The target is an OsmC family protein from an unclassified Actinoplanes.

Target sequence: MAGHGGSVERVGAHTWIGRNDRGAEVRIGTDEIDGAFSPGELLQLAVAACTTVTIEDMVVRRSGPDARVDATVERDREPGSHEYQRISVTLDVDLEGLGDAERERVVKALRTAIDRECTISRTVKTGMPIDLDIVAGGRAGGGARAS

Starting minibinder sequence: ESIYERELKDDIRAVLRAAGRPADEAVVDRQYDAVRAEYPGESPDDAYLLASPHLFGFTRDLDSGTISADELRRRVDARAARSPLLGQLRRALQ

Backbone model:
């Protein structure tokens, strides 16, 4: 497998550390684990963060390098469901220096940019396949692990 | 000329200058035409709004030293086949 990715390593009961190849870490756990994100929270944050990344420079271009480009996110999950029915992102962006007509045009362009270029939102909307391979025992490779 | 068109042309000039490349009017005009080809279903002003931030972001990253001109060329080259905007930018950066 080439390209970007990461690992998730169990470090205790209901607790894991996620890592990438650039030195970043995130604590992951079930809902009761203090100081950890749940998998569902990471999915929600990935969606929200992708929207802010996508439109960041549209806002900064207008409002300057310190402009607020923030989001909140929540999900809908029917009781008993193993799926989220909806993820809802609210963007909080600093466009207050614009006149009303210009602000409305820029907001429309933000939606268009997200629809075209937000990889995570677009990926989630397709219902993309996930391949799963489970390795449940050691495999001898010439007495040592092959790469 | 709308303010968005002016801003787009300014952003085109800025990225080319930050990359050490010519930014004469003919080069700017070709890049501007490529924006229209990138967003054919958008109004002119909306297309300019969508294109300009990409160029602005490249300039900021060059000026801050976050990327070098060679790094920008590699990133643009990787995406140029799928994007009229980046295809023309690849040519202008060479």
């Amino acid at each position: 497998m080439a390209g970007h990715g990461g690992s998730v390593e169990r470090v205790g009961a209901h607790t894991w550390i996620g890592r990438n190849d650039r030195g970043a870490e995130v604590r992951i756990g079930t809902d009761e684990i203090d100081g950890a994100f749940s998998p569902g929270e990471l999915l929600q944050l990935a969606v929200a963060a992708c929207t802010t990344v996508t439109i960041e420079d549209m806002v900064v271009r207008r409002s300057g390098p310190d402009a607020r480009v923030d989001a909140t996110v929540e999900r809908d999950r029917e009781p008993g469901s193993h799926e989220y029915q909806r993820i809802s992102v609210t963007l909080d962006v600093d466009l207050e220096g614009l006149g009303d007509a210009e602000r409305e045009r820029v907001v429309k362009a933000l939606r268009t940019a997200i629809d075209r270029e937000c990889t995570i939102s677009r990926t989630v909307k397709t219902g993309m396949p996930i391949d799963l391979d489970i390795v449940a025992g050691g495999r001898a490779g010439g007495g040592a692990r092959a790469s | 000329e709308s303010i968005y068109e002016r801003e787009l042309k300014d952003d085109i000039r800025a990225v080319l200058r930050a990359a050490g490349r010519p930014a004469d009017e003919a080069v700017v005009d070709r890049q501007y035409d490529a924006v229209r080809a990138e967003y054919p279903g958008e109004s002119p002003d909306d297309a300019y709004l969508l294109a300009s931030p990409h160029l602005f972001g490249f300039t900021r990253d060059l000026d801050s030293g976050t990327i070098s001109a060679d790094e920008l060329r590699r990133r643009v080259d990787a995406r140029a086949a799928r994007s009229p905007l980046l295809g023309q930018l690849r040519r202008a950066l060479q």

All structures and binding outcomes described here were predicted by computation, and none was measured in an assay.

## Mutant 1: His54→Phe

For this binder, His54→Phe was predicted to hinder binding severely. In the template (the best design so far), His54 on helix 3 hydrogen-bonded to the target's Glu117. Phenylalanine could only rest against that carboxylate, which probably missed its polar partner. Farther away, the binder's Tyr4 and Glu7 also lost contacts.

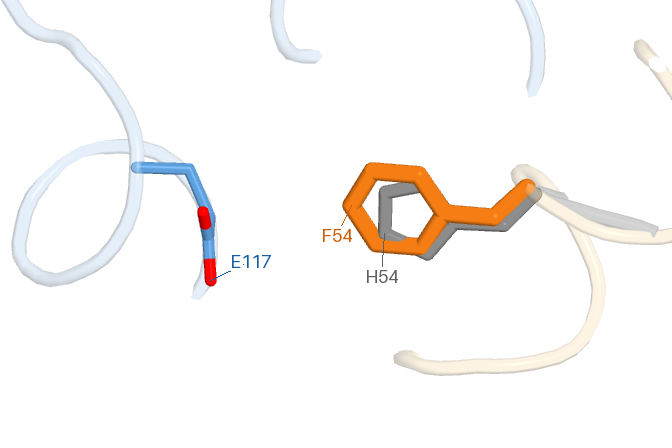
His54→Phe beside the target's Glu117, with the old side chain gray, the new one orange and target residues blue. In every panel, a dashed line is a polar contact in that particular model; a bond that most other predictions lack is treated as absent in the text.

## Mutant 2: Phe56→Ser

I'd call Phe56→Ser a heavy loser for predicted binding. The helix 3 phenylalanine had lain against the target's Asp57, Val60 and Arg61. The mutant could not be placed reliably on the target, plausibly because serine is too small and polar to cover that patch.

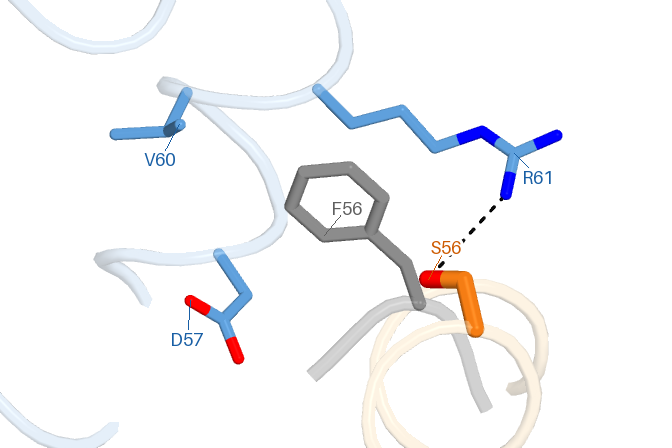
Phe56→Ser with the target's Asp57, Val60 and Arg61.

## Mutant 3: Gly57→Ser

The Gly57→Ser mutant seemed, in the model, to bind about as strongly as the template. On helix 3, glycine had only grazed the target's Asp57, whereas serine hydrogen-bonded to it. The binder's Glu42 also gained a salt bridge to the target's Lys108. The added contacts brought no clear benefit, and the swap was not kept.

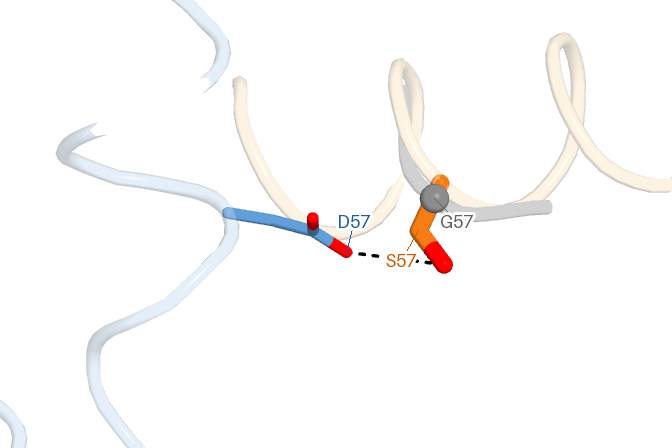
Gly57→Ser with the target's Asp57.

## Mutant 4: His54→Met and Phe56→Ser

With His54→Met and Phe56→Ser made together, the binder was expected to bind far worse. Both the hydrogen bond to the target's Glu117 and the aromatic packing near its Val60 were given up, and no dependable pose emerged. Ser56 had been very damaging alone, so this said little about methionine.

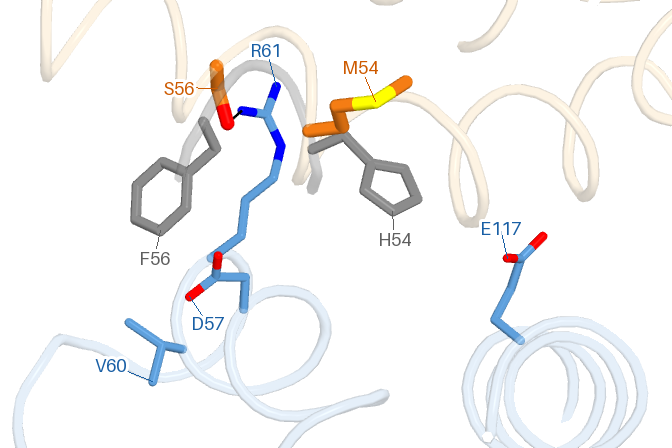
His54→Met and Phe56→Ser with the target's Asp57, Val60, Arg61 and Glu117.

## Mutant 5: Tyr4→Trp and Asp45→Glu

Together, Tyr4→Trp and Asp45→Glu greatly hindered predicted binding. Tyr4 on helix 1 had packed against the target's Arg62 and Arg105, and Asp45 on helix 3 against the same Arg105. Larger side chains may have crowded this spot, but the mutant's placement was too uncertain to tell, and neither swap was tested alone.

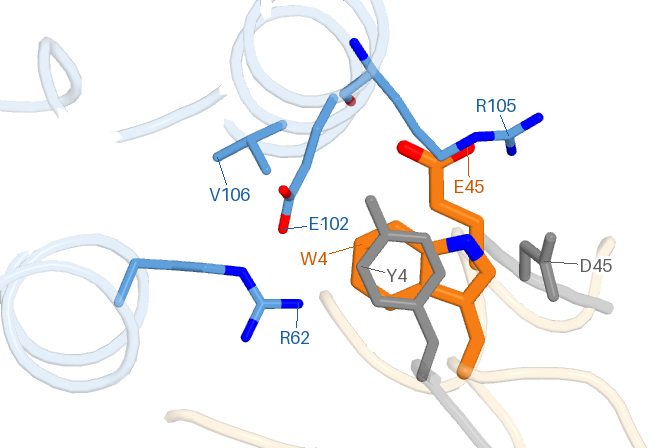
Tyr4→Trp and Asp45→Glu laid onto the template's pose, with the target's Arg62, Glu102, Arg105 and Val106.

## Mutant 6: Glu7→Leu and Pro53→Met

I'd rate Glu7→Leu with Pro53→Met a major loser for computed binding. Glu7 on helix 1 had formed a salt bridge with the target's Arg62, and Pro53 on helix 3 had sat against its Asp57 and Met58. No convincing pose was found. The lost charge, the longer side chain at 53, or both could have been responsible.

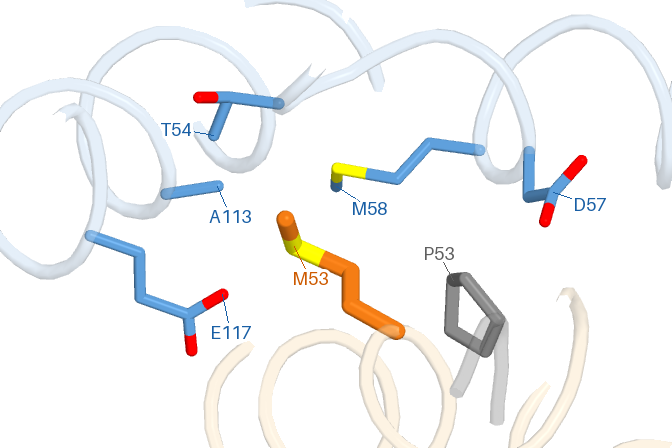
Pro53→Met laid onto the template's pose, with the target's Thr54, Asp57, Met58, Ala113 and Glu117.

## Mutant 7: Pro53→Gly

It seemed from the prediction that the Pro53→Gly mutant bound more strongly than the template. Glycine hardly reached the target's Asp57 and Met58, but the binder's Leu50 now packed against Met58 and its Asp11 against the target's Arg61. Removing the proline ring may have let neighboring residues settle closer. This mutant became the template.

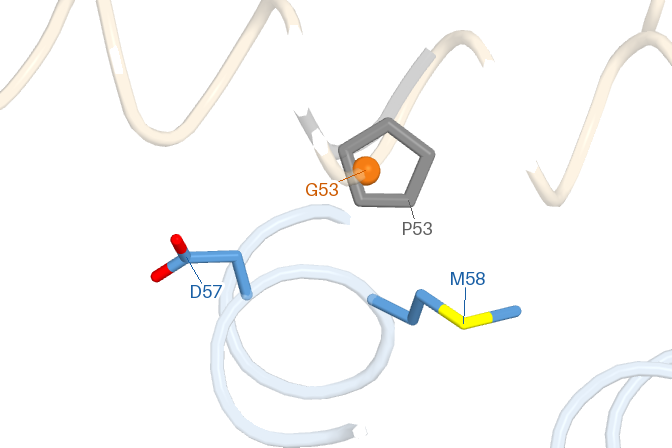
Pro53→Gly with the target's Asp57 and Met58.

## Mutant 8: Ile12→Thr and Phe56→Ser

When Ile12→Thr and Phe56→Ser were combined, modelled binding was far worse. Position 12 on helix 1 had no lasting target contact either way. Ser56 touched only the target's Arg61, giving up Asp57 and Val60, and the packing just gained by the binder's Asp11 and Leu50 disappeared. New salt bridges elsewhere did not compensate. Given its earlier result, serine was the likelier cause.

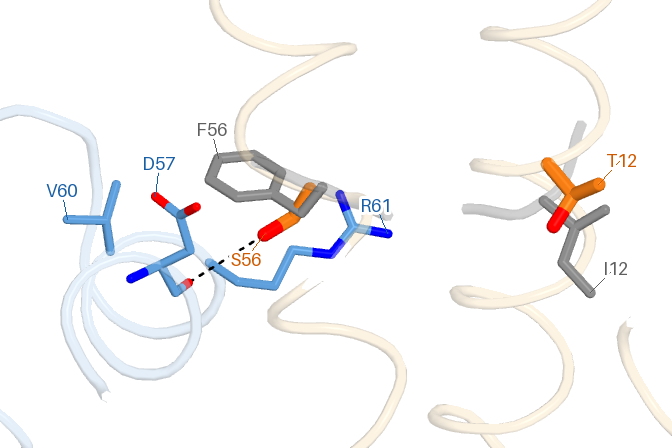
Phe56→Ser and Ile12→Thr with the target's Asp57, Val60 and Arg61.

## Mutant 9: Tyr32→Leu and Val35→Ala

For this binder, Tyr32→Leu plus Val35→Ala helped predicted binding. Neither helix 2 position touched the target consistently, before or after, so their contacts did not explain the gain. Elsewhere, the binder's Glu42 formed a salt bridge with the target's Lys108, and its Leu50 reached the target's Ala109, perhaps through repacking within the binder. Both swaps entered the template.

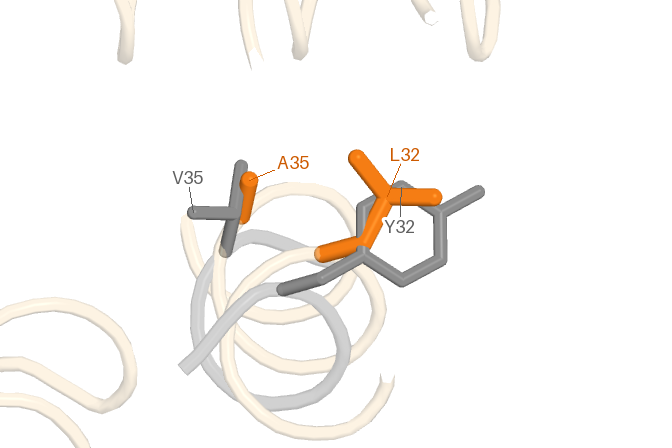
Tyr32→Leu and Val35→Ala, with no target residue near enough to draw.

## Mutant 10: Asp46→Tyr

I'd call Asp46→Tyr a big loser for modelled binding. From helix 3, aspartate had made salt bridges with the target's Arg105 and Lys108. Tyrosine leaned on both and on Ala109, but a bulky ring was apparently a poor substitute for a compact polar group among these charged residues.

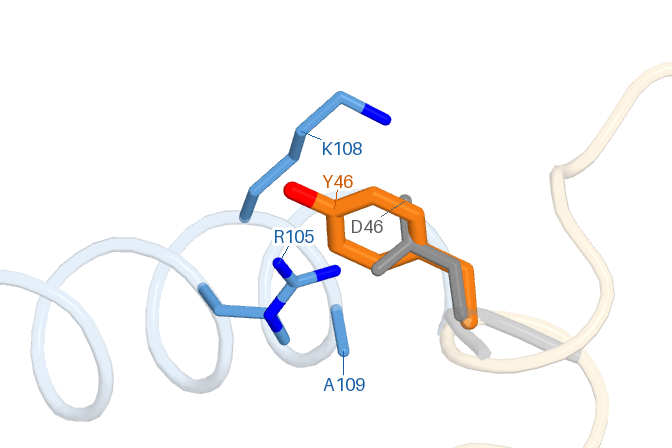
Asp46→Tyr with the target's Arg105, Lys108 and Ala109.

## Mutant 11: Glu42→Leu and Phe56→Tyr

The mutant carrying Glu42→Leu and Phe56→Tyr appeared, by computation, to bind less strongly than the template. Loop residue 42 traded its salt bridge with the target's Lys108 for packing against Thr112. Tyr56 retained the target's Val60 and Arg61 but not Asp57, and the binder's Glu38 lost its salt bridge to the target's Arg116. Either swap could have caused the decline.

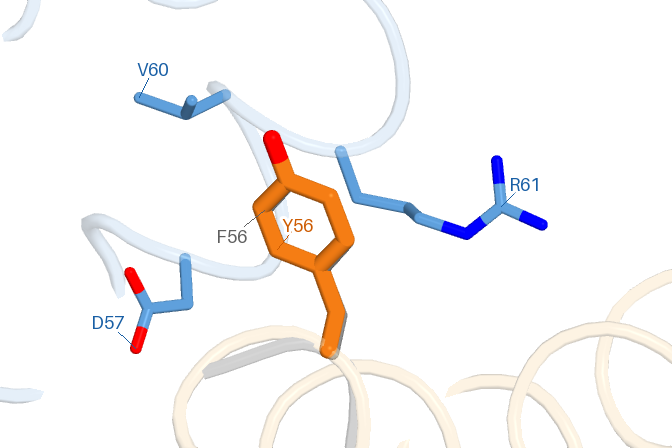
Phe56→Tyr with the target's Asp57, Val60 and Arg61.

## Mutant 12: Glu38→Gln and Leu49→Phe

Once Glu38→Gln and Leu49→Phe were made, the binder was expected to bind much worse. Glu38 on helix 2 had held the target's Arg116 through a salt bridge and a backbone hydrogen bond, while glutamine made no stable contact. On helix 3, Phe49 kept the target's Val106 and Ala109 but left Arg105 for Met58 and Arg62. The binder's Asp46 also lost its salt bridge to Arg105. Contacts shifted widely, and the two swaps' effects could not be separated.

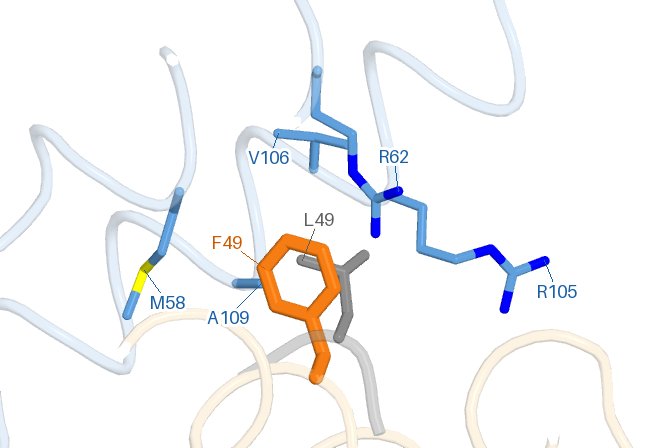
Leu49→Phe with the target's Met58, Arg62, Arg105, Val106 and Ala109.

## Mutant 13: Glu7→Asp and Asp46→Gln

As a pair, Glu7→Asp and Asp46→Gln were predicted to help binding. Glu7 had paired with the target's Arg62 but lay near its like-charged Glu102. The shorter aspartate avoided that neighbor, formed salt bridges with both Arg61 and Arg62, and added packing and a backbone hydrogen bond with Arg61.

Gln46 exchanged aspartate's salt bridges for hydrogen bonds to the backbone of the target's Arg105 and Ala109, and packed against Lys108 and Ala109. Charge at 46 therefore seemed dispensable, though neither swap could be credited alone. Both joined the template.

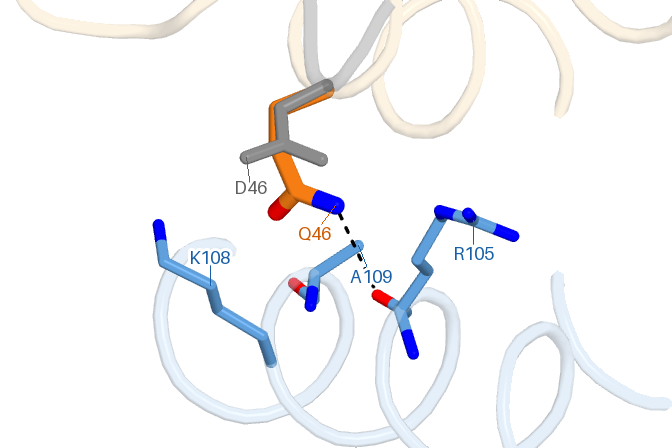
Asp46→Gln with the target's Arg105, Lys108 and Ala109.

## Mutant 14: Leu49→Gln

I'd count Leu49→Gln a severe loser for predicted binding. Leucine had nestled against the target's Arg105, Val106 and Ala109, whereas glutamine touched only Ala109. The binder's Tyr4 also slipped off the target's Glu102. A polar amide probably suited this largely nonpolar patch poorly.

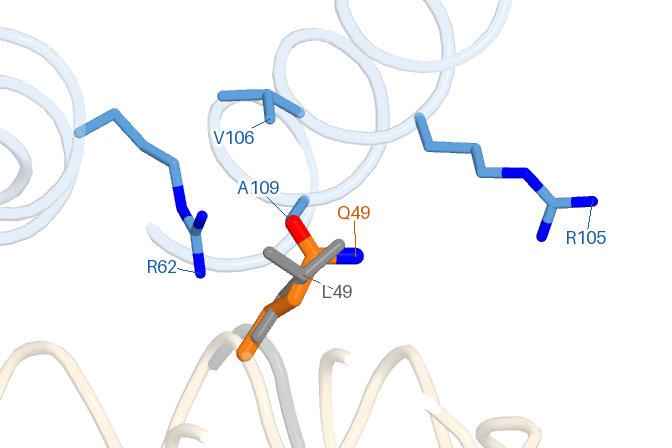
Leu49→Gln with the target's Arg62, Arg105, Val106 and Ala109.

## Mutant 15: Phe56→Leu and Arg60→Phe

The Phe56→Leu, Arg60→Phe mutant seemed in the model to bind far less strongly than the template. Leu56 no longer reached the target's Val60. The binder's Arg60, on helix 3, had made salt bridges with the target's Glu56 and Asp57, but phenylalanine there found no regular partner. Hydrogen bonds from the binder's Asp7 and Gln46 were also lost, and new polar contacts elsewhere did not offset the damage. Both swaps may have contributed.

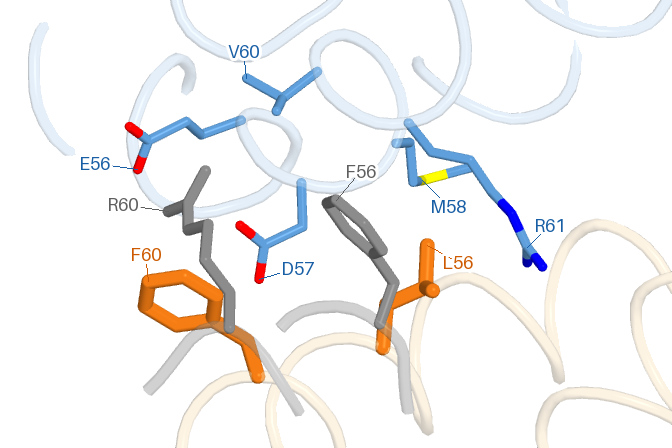
Phe56→Leu and Arg60→Phe with the target's Glu56, Asp57, Met58, Val60 and Arg61.

## Mutant 16: Tyr4→Phe and Arg60→Lys

With Tyr4→Phe and Arg60→Lys in place, the binder was expected to bind about equally well. Phe4 still packed against the target's Glu102 and Arg105, without tyrosine's hydrogen bond to Arg105. Lys60 kept the salt bridge to the target's Asp57 but not Glu56. Retaining a ring and a positive charge apparently sufficed, and the template stayed unchanged.

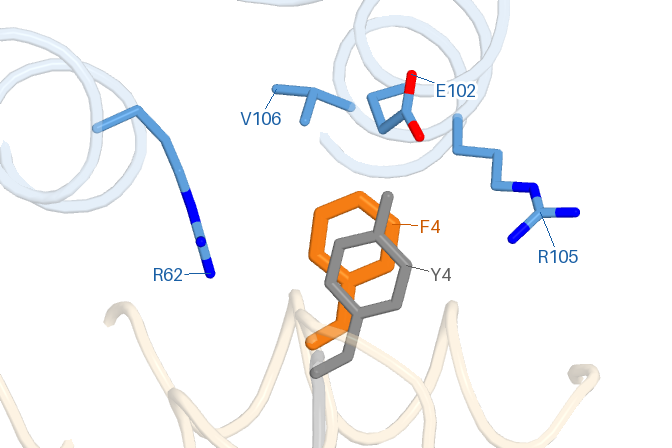
Tyr4→Phe with the target's Arg62, Glu102, Arg105 and Val106.

## What the predictions favored

The best design was mutant 13, carrying Glu7→Asp, Tyr32→Leu, Val35→Ala, Asp46→Gln and Pro53→Gly. It had a confidently modelled interface and was predicted to bind far better than the starting design.

Final sequence: ESIYERDLKDDIRAVLRAAGRPADEAVVDRQLDAARAEYPGESPDQAYLLASGHLFGFTRDLDSGTISADELRRRVDARAARSPLLGQLRRALQ

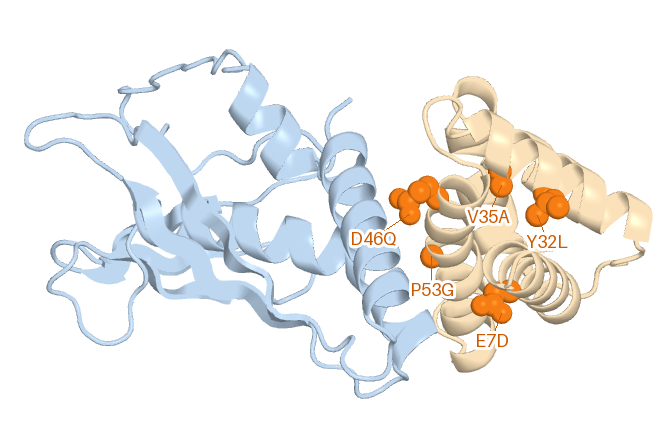
The final complex, with the target pale blue, the binder pale orange and side chains that differ from the start as orange spheres.

The predictions favored a nonpolar center on the binder's helix 3, with Leu49 and Leu50 against the target's Val106, Ala109 and Ala113, and Phe56 over its Val60. Nearby, they favored glycine at binder position 53 and a hydrogen-bonding histidine at 54, facing the target's Glu117.

Around that center, the favored design matched charges. Its Asp7 and Asp11 met the target's Arg61, with Asp7 also reaching Arg62, while its Glu38 and Glu42 met the target's Arg116 and Lys108. The binder's position 60 suited arginine or lysine opposite the target's Asp57, position 4 suited tyrosine or phenylalanine, and position 46 suited a polar residue such as glutamine. Smaller side chains at 32 and 35 helped as a pair, away from the interface.

The clearest things to avoid, each predicted to be very costly alone, were serine at 56, glutamine at 49, phenylalanine at 54 and tyrosine at 46. Removing the charge at 7, 38, 42 or 60 also accompanied weaker predicted binding, though always alongside another swap.